Changes to a minibinder against RsbRB

The target was the RsbT co-antagonist protein RsbRB, from Bacillales.

Target sequence: MHRNRELYSFLSDKATQLTEDWYATLNKNDQVGVYSSPDPRVIEKLKQQNHQFHLHFFKIFTLEECQFFDLLDDWIDDIGSDEEHLNTPIYFILREFFRTQNQYLDYIEQFVALHEGKYTQAEVNAWNRVVVKVFSEVMERFTQANHRYANKIMMDQQQTIVELSSPIISLKDHTALLPLIGNIDTARGMSLLESTLQQCAEKSVTRLFIDLSGVHAIDEVSAHQLSQLIESLHLIGIDTTLSGLQPDIAMKAVKLQLPFDKVTVKSTLAQAINTII

Starting binder sequence: MTKYQQVEADMREFIDHASKNPPTEENKQDRVEAVILAPKYINYLITDEEFERLRVLLRKANEAAQ

Predicted starting complex, target first:
Amino acid sequence: MHRNRELYSFLSDKATQLTEDWYATLNKNDQVGVYSSPDPRVIEKLKQQNHQFHLHFFKIFTLEECQFFDLLDDWIDDIGSDEEHLNTPIYFILREFFRTQNQYLDYIEQFVALHEGKYTQAEVNAWNRVVVKVFSEVMERFTQANHRYANKIMMDQQQTIVELSSPIISLKDHTALLPLIGNIDTARGMSLLESTLQQCAEKSVTRLFIDLSGVHAIDEVSAHQLSQLIESLHLIGIDTTLSGLQPDIAMKAVKLQLPFDKVTVKSTLAQAINTII
Amino acid sequence: MTKYQQVEADMREFIDHASKNPPTEENKQDRVEAVILAPKYINYLITDEEFERLRVLLRKANEAAQ
Repeated sequence: MHRNRELYSFLSDKATQLTEDWYATLNKNDQVGVYSSPDPRVIEKLKQQNHQFHLHFFKIFTLEECQFFDLLDDWIDDIGSDEEHLNTPIYFILREFFRTQNQYLDYIEQFVALHEGKYTQAEVNAWNRVVVKVFSEVMERFTQANHRYANKIMMDQQQTIVELSSPIISLKDHTALLPLIGNIDTARGMSLLESTLQQCAEKSVTRLFIDLSGVHAIDEVSAHQLSQLIESLHLIGIDTTLSGLQPDIAMKAVKLQLPFDKVTVKSTLAQAINTII
Repeated sequence: MTKYQQVEADMREFIDHASKNPPTEENKQDRVEAVILAPKYINYLITDEEFERLRVLLRKANEAAQ
């Protein structure tokens, strides 16, 4: 019921006009994302993607649904991996999908008006419903891709921050140093915990010096994260020595009940290292 | 008892034993893996695959401790 070769031909002949009208009415004041880009290469790629979307979409009017959705996966994967779209806020992408959906519904209305009396209301309803169905599937799949991309970027950034700011430095005889610099929020604390435990295991560390001279603030969150690290190191058999606690940080750490009973505390890193020389 | 209640009970038993008993060469790698995965569970960051791995590790450690 939804298939119609004449409708397919009509819409396909409009594909270039659809793209040009869409771009001409595009809100270029988004301040971020692909739709406001001034770069001619990005603009040309965006128009090409929009045009290819039309040509691919209209095949629904010539194919069985299962055949169409099989082809749709490859196209969604192409757009869903495009960094310009992935760096665009999802609500701008949905806005443009809704605008494109309205363009298609308007052109279907025009097609019906040009062929007055030729098509039943059931046929017109079937065409409009399949348009809504395909857009629903496209929006769902793109939203999933965008969510996966955002999660991947967040995890890569956290891992990079941990690797750059908190490397374990091997000393001698199964001893290592962890210099901590800056604040330890929940996200950094979780990445630090995993990275520290993995590096200690890989390097067969049995004693870890944690230098806190670069930590200028401690709150309940960072105290919890540091406590969790200390407890976890203890559970895997690693002796922990804290050093470089600034006086105001030390007072807060006592108030926040850091597990000092499980660690040795030294005022400076030099004093801590003397225990191994 | 749900699988989540079981994991939480197993984790308490594991932590109690591990805090009193240093790792052995036989169990060291398993203990490191469990200690890495447990905070992911507590903080709602664990995947389904990691959760099942954690369940296996905790049960194995607790059975060996009996």

All structures and binding outcomes here were computed, and none was checked by experiment.

The first mutant was Ser19Gly+Arg31Glu, with the starting binder as the reference. Ser19 had made a backbone hydrogen bond with target His234, while Arg31 had hydrogen-bonded to the backbone of target Leu235 and rested against Ile236. With both changes installed, the binder was predicted to be far inferior. It had no reliable bound position. Losing both hydrogen bonds was a plausible cause, but the changes could not be separated.

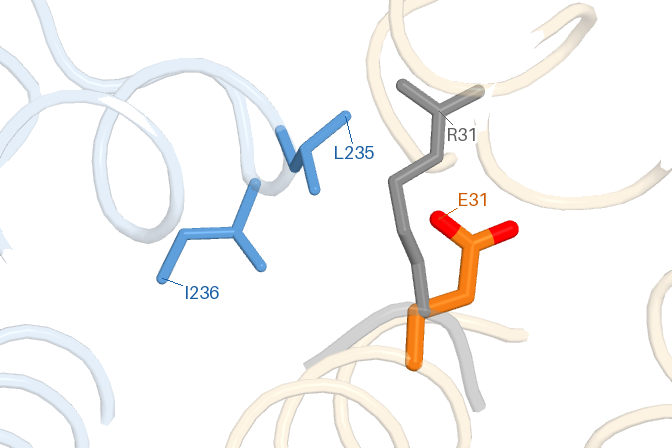
Arg31Glu, with the old side chain in gray, the new one in orange, and target Leu235 and Ile236 in blue. The close-ups each come from a single predicted structure, whose polar contacts are dashed; only those that persist from model to model count as bonds in the text.

Pro39Leu replaced a proline in the binder's second helix that touched target Leu193 and Gln228. The prediction read as a gain in affinity, and this mutant became the reference. Leucine kept both contacts and reached target Met190, which binder Asn43 stopped touching. Added nonpolar contact or a more regular helix may have helped.

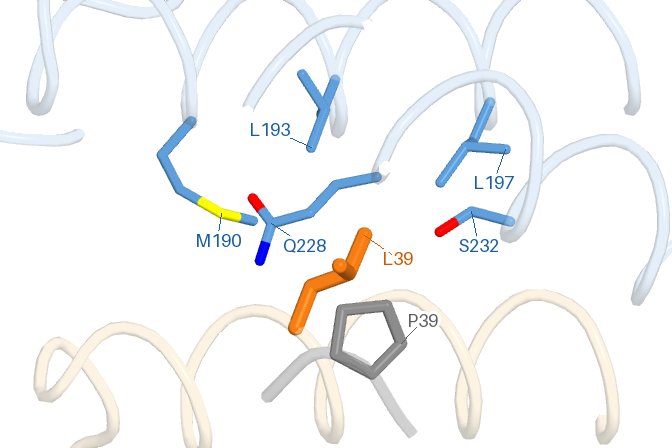
Pro39Leu among target Met190, Leu193, Leu197, Gln228 and Ser232.

Arg31Phe+Val32Leu changed the arginine bonded to target Leu235 and the adjacent valine, which lay against target Ala201 and Ile236. With these in place, the modelled binder appeared to fall far short of the reference. No dependable pose emerged. Phenylalanine cannot supply arginine's hydrogen bond, and leucine may have crowded the valine's site.

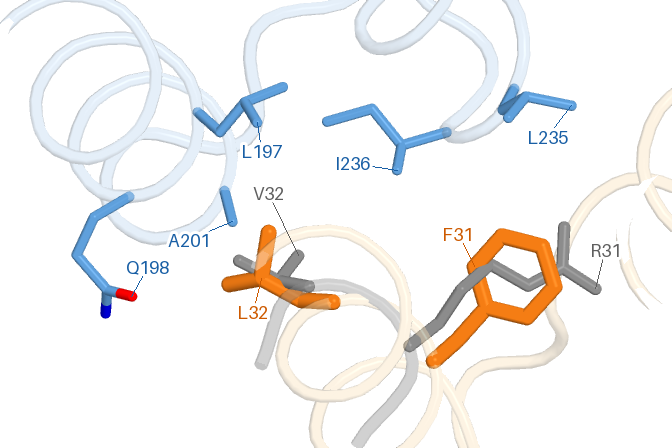
Arg31Phe+Val32Leu with target Leu197, Gln198, Ala201, Leu235 and Ile236.

Tyr41Gln altered a second-helix residue with no lasting target contact. With it installed, the binder was predicted to be roughly equivalent, and the reference stood. Glutamine made no lasting contact either, which probably explained the indifference.

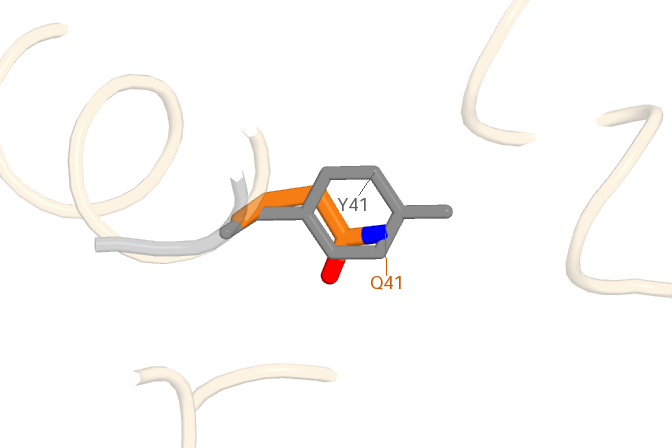
Tyr41Gln, with no target residue near enough to draw.

Leu39Thr exchanged the leucine that touched target Met190, Leu193 and Gln228. The computed result pointed to higher affinity, making this the reference. Threonine kept the same partners. Binder Val32 and Val35 gained contact with target Leu197, and binder Lys40 with target Met190, while Val32 lost target Ala201. The smaller side chain may have let the helix settle closer.

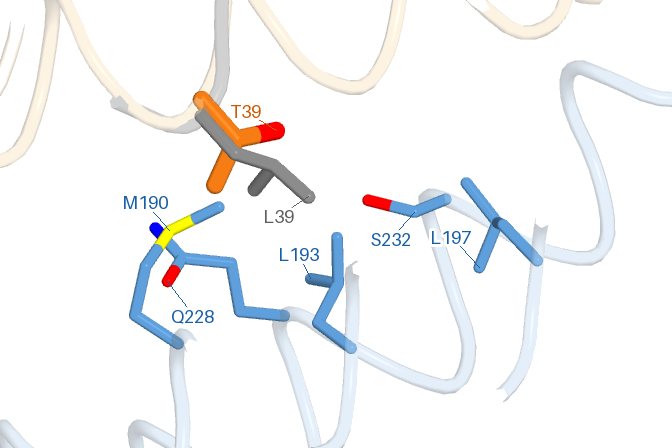
Leu39Thr among target Met190, Leu193, Leu197, Gln228 and Ser232.

Arg31Lys swapped the arginine that engaged target Leu235 and Ile236 for another positive residue. The modelled binder appeared to underperform the reference. Lysine only grazed those residues, and binder Ser19 lost its bond to target His234. Charge alone seemed insufficient without arginine's reach and hydrogen-bonding geometry.

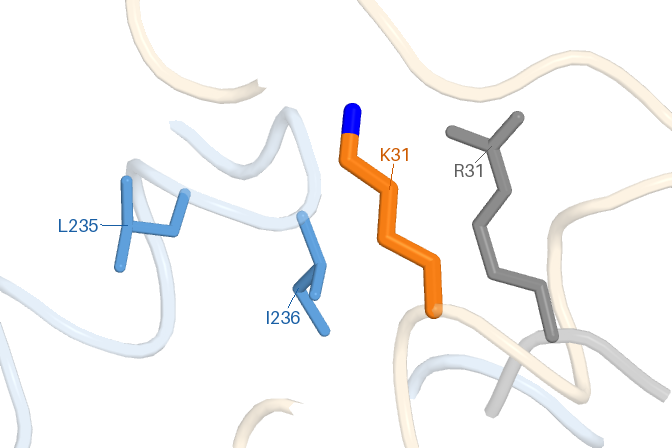
Arg31Lys beside target Leu235 and Ile236.

Ser19Ala+Pro23His changed the first-helix serine bonded to target His234 and a loop proline lying against target Ile236 and Gly237. With the pair installed, a much inferior binder was predicted. Alanine only brushed target His234 and Leu235, and histidine held no steady contact. Loosening of this edge of the interface was the likely cause, though either change could have been responsible.

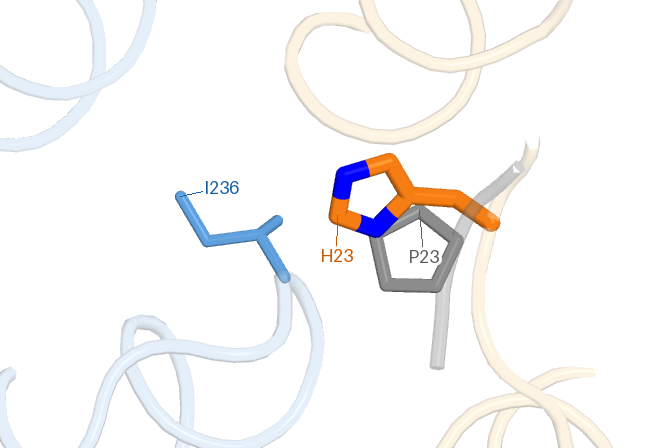
Pro23His near target Ile236, with the old binder laid onto the new pose.

Tyr44Asp replaced a loop tyrosine that had no persistent target partner. The prediction suggested no real difference in affinity, and the change was not kept. Aspartate found no partner either, so the position seemed to matter little.

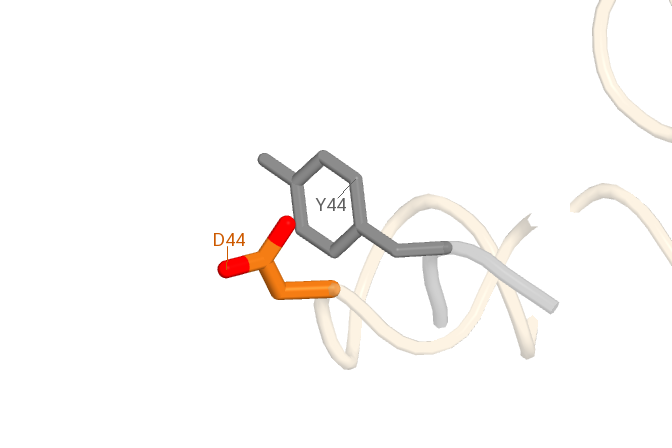
Tyr44Asp, with no target residue within drawing distance.

Ala38Met lengthened a second-helix residue that made no steady contact. With it in place, the binder appeared weaker than the reference in the model. Methionine just reached target Leu235. The added bulk may have fitted poorly, but the contacts did not explain the loss.

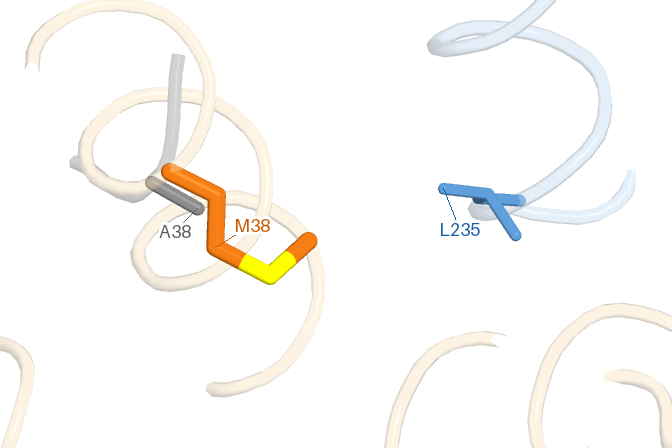
Ala38Met beside target Leu235.

Asn21His changed a loop residue with no stable hold on the target. The resulting binder was predicted to be about equivalent, leaving the reference unchanged. Histidine likewise stayed unengaged, presumably sparing the interface.

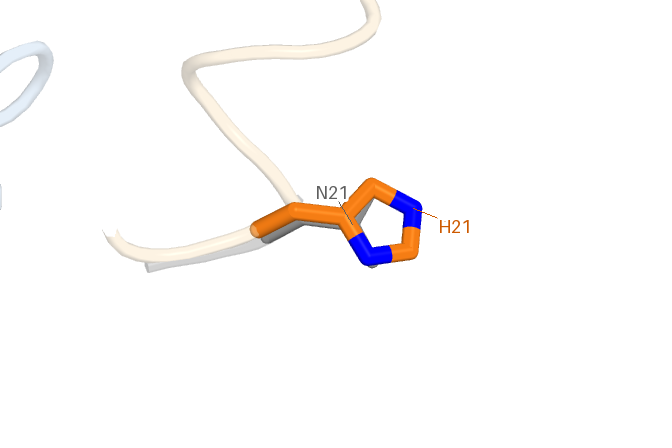
Asn21His, with no target residue close enough to show.

Arg31Glu+Lys40Glu reversed two charges. Arg31 had engaged target Leu235 and Ile236, while Lys40 had touched target Met190 and formed a salt bridge with Glu194. The prediction read as a large loss in affinity. The binder could not be placed with confidence. Glutamate at 31 could not donate the hydrogen bond, and at 40 it would probably repel target Glu194, though their shares were unresolved.

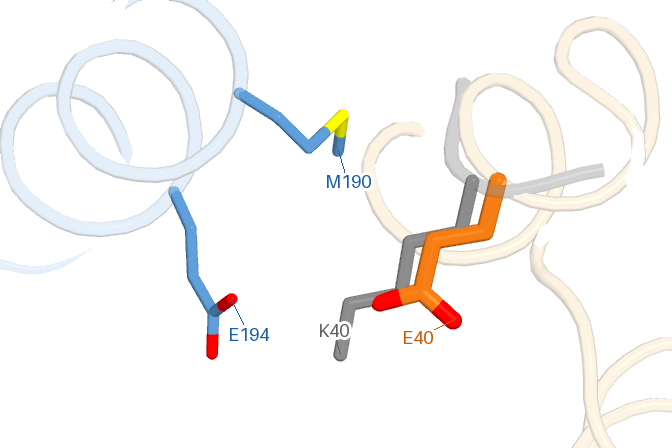
Lys40Glu with target Met190 and Glu194.

Asn43Pro replaced a second-helix asparagine that, in the current reference, hydrogen-bonded to target Gln228. With proline in place, the modelled binder appeared to trail the reference badly. Proline touched target Met190 instead, while binder Thr39 and Lys40 lost contact with that methionine. The missing bond probably mattered, perhaps compounded by distortion of the helix.

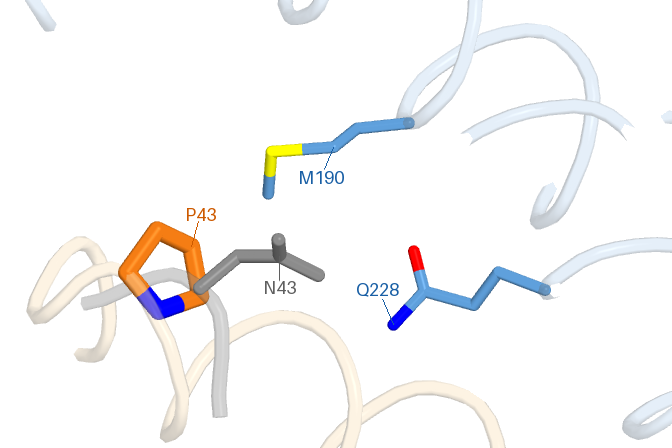
Asn43Pro with target Met190 and Gln228.

Asn43Thr put a different polar residue in place of the same asparagine bonded to target Gln228. With it installed, the binder was expected to be far inferior. Threonine only skimmed target Met190 and Gln228. Both replacements had lost the hydrogen bond, suggesting that it depended on asparagine's longer reach and amide group.

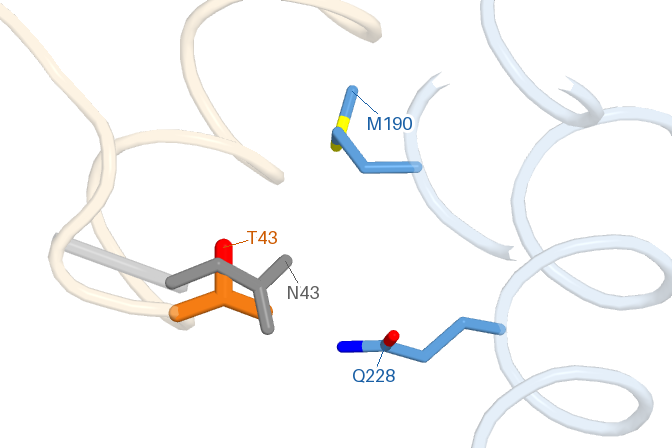
Asn43Thr with target Met190 and Gln228.

Tyr41Gln+Glu49Asp changed residues in the second and third helices, neither in steady contact with the target. The computed result indicated a gain in affinity, and the pair entered the reference. Neither new residue engaged the target, so contacts did not explain the gain. Tyr41Gln had been neutral in an earlier reference, hinting at Glu49Asp or the combination, but Glu49Asp was never tested alone.

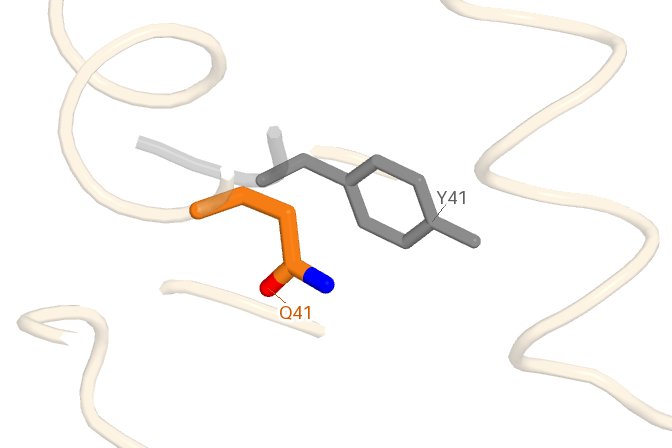
Tyr41Gln in the double mutant, with no target residue near enough to draw.

Arg31Trp+Ile36Asp replaced the arginine at target Leu235 and Ile236, along with a second-helix isoleucine lying against target Glu194, Leu197 and Gln198. With both in place, the modelled binder appeared to underperform the reference greatly. No trustworthy bound arrangement was found. Tryptophan probably could not reproduce arginine's bond, and aspartate would have put a negative charge beside the target's leucine and glutamate. Either could have done the damage.

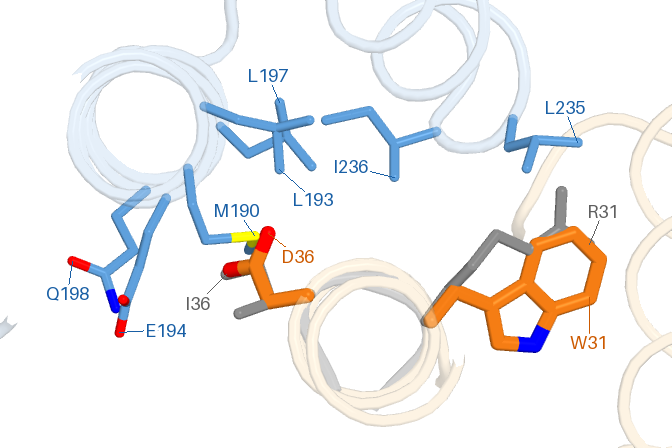
Arg31Trp+Ile36Asp laid onto the earlier design's pose, with target residues including Glu194, Leu197, Gln198, Leu235 and Ile236.

Lys40Tyr replaced the lysine that touched target Met190 and paired with Glu194. With tyrosine installed, the binder was predicted to be far inferior. Tyrosine kept the methionine contact but offered the glutamate a hydrogen bond in place of the salt bridge, and binder Asn43 lost its bond to target Gln228. A new salt bridge between binder Glu50 and target Lys152 apparently did not compensate.

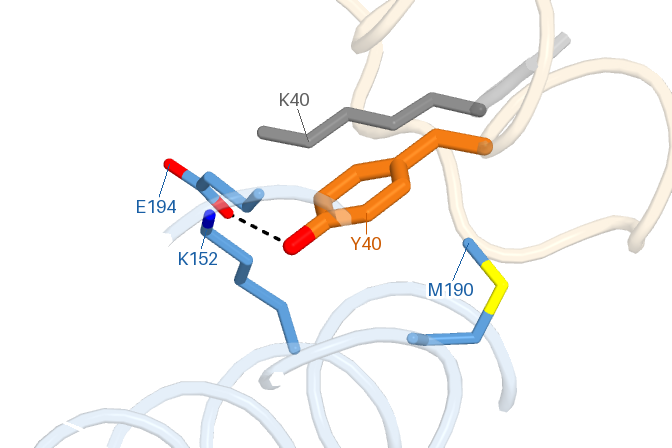
Lys40Tyr with target Lys152, Met190 and Glu194.

The best design overall carried Pro39Thr+Tyr41Gln+Glu49Asp. It was predicted to bind far better than the starting binder, with a confidently modelled interface.

Final binder sequence: MTKYQQVEADMREFIDHASKNPPTEENKQDRVEAVILATKQINYLITDDEFERLRVLLRKANEAAQ

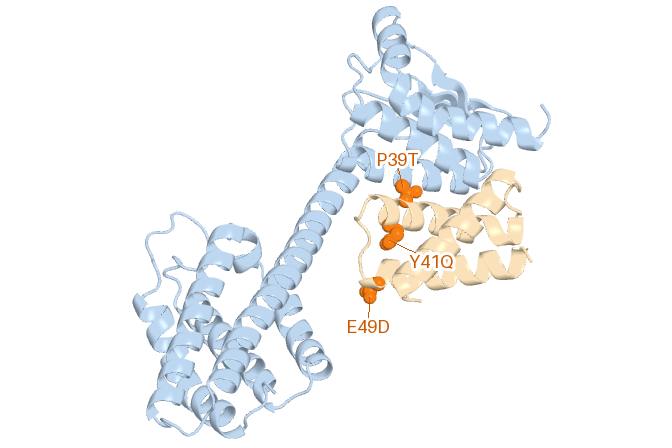
The final complex, with the target in pale blue, the binder in pale orange, and side chains that differ from the start as orange spheres.

The predictions favored a binder whose second helix laid nonpolar side chains, Val32, Val35 and Ile36, over the target patch around Leu197, Leu235 and Ile236. Binder Ile15, Ala18, Ser19 and Pro23 lined the target stretch from His234 to Gly237, while binder Leu45 touched target Met155 and Met190. None of these binder residues was changed alone. At binder position 39, facing target Met190, Leu193 and Gln228, compact threonine was preferred to leucine, and leucine to proline.

Around that core, the predictions favored specific polar side chains on the binder: arginine at 31 for the backbone of target Leu235, positively charged lysine at 40 for target Glu194, and asparagine at 43 for target Gln228. They disfavored every replacement tried at those positions, even lysine for arginine, as well as methionine at 38 and the joint replacement of Ser19 and Pro23. Binder positions 21, 41, 44 and 49, which held no steady target contact, tolerated the changes tried.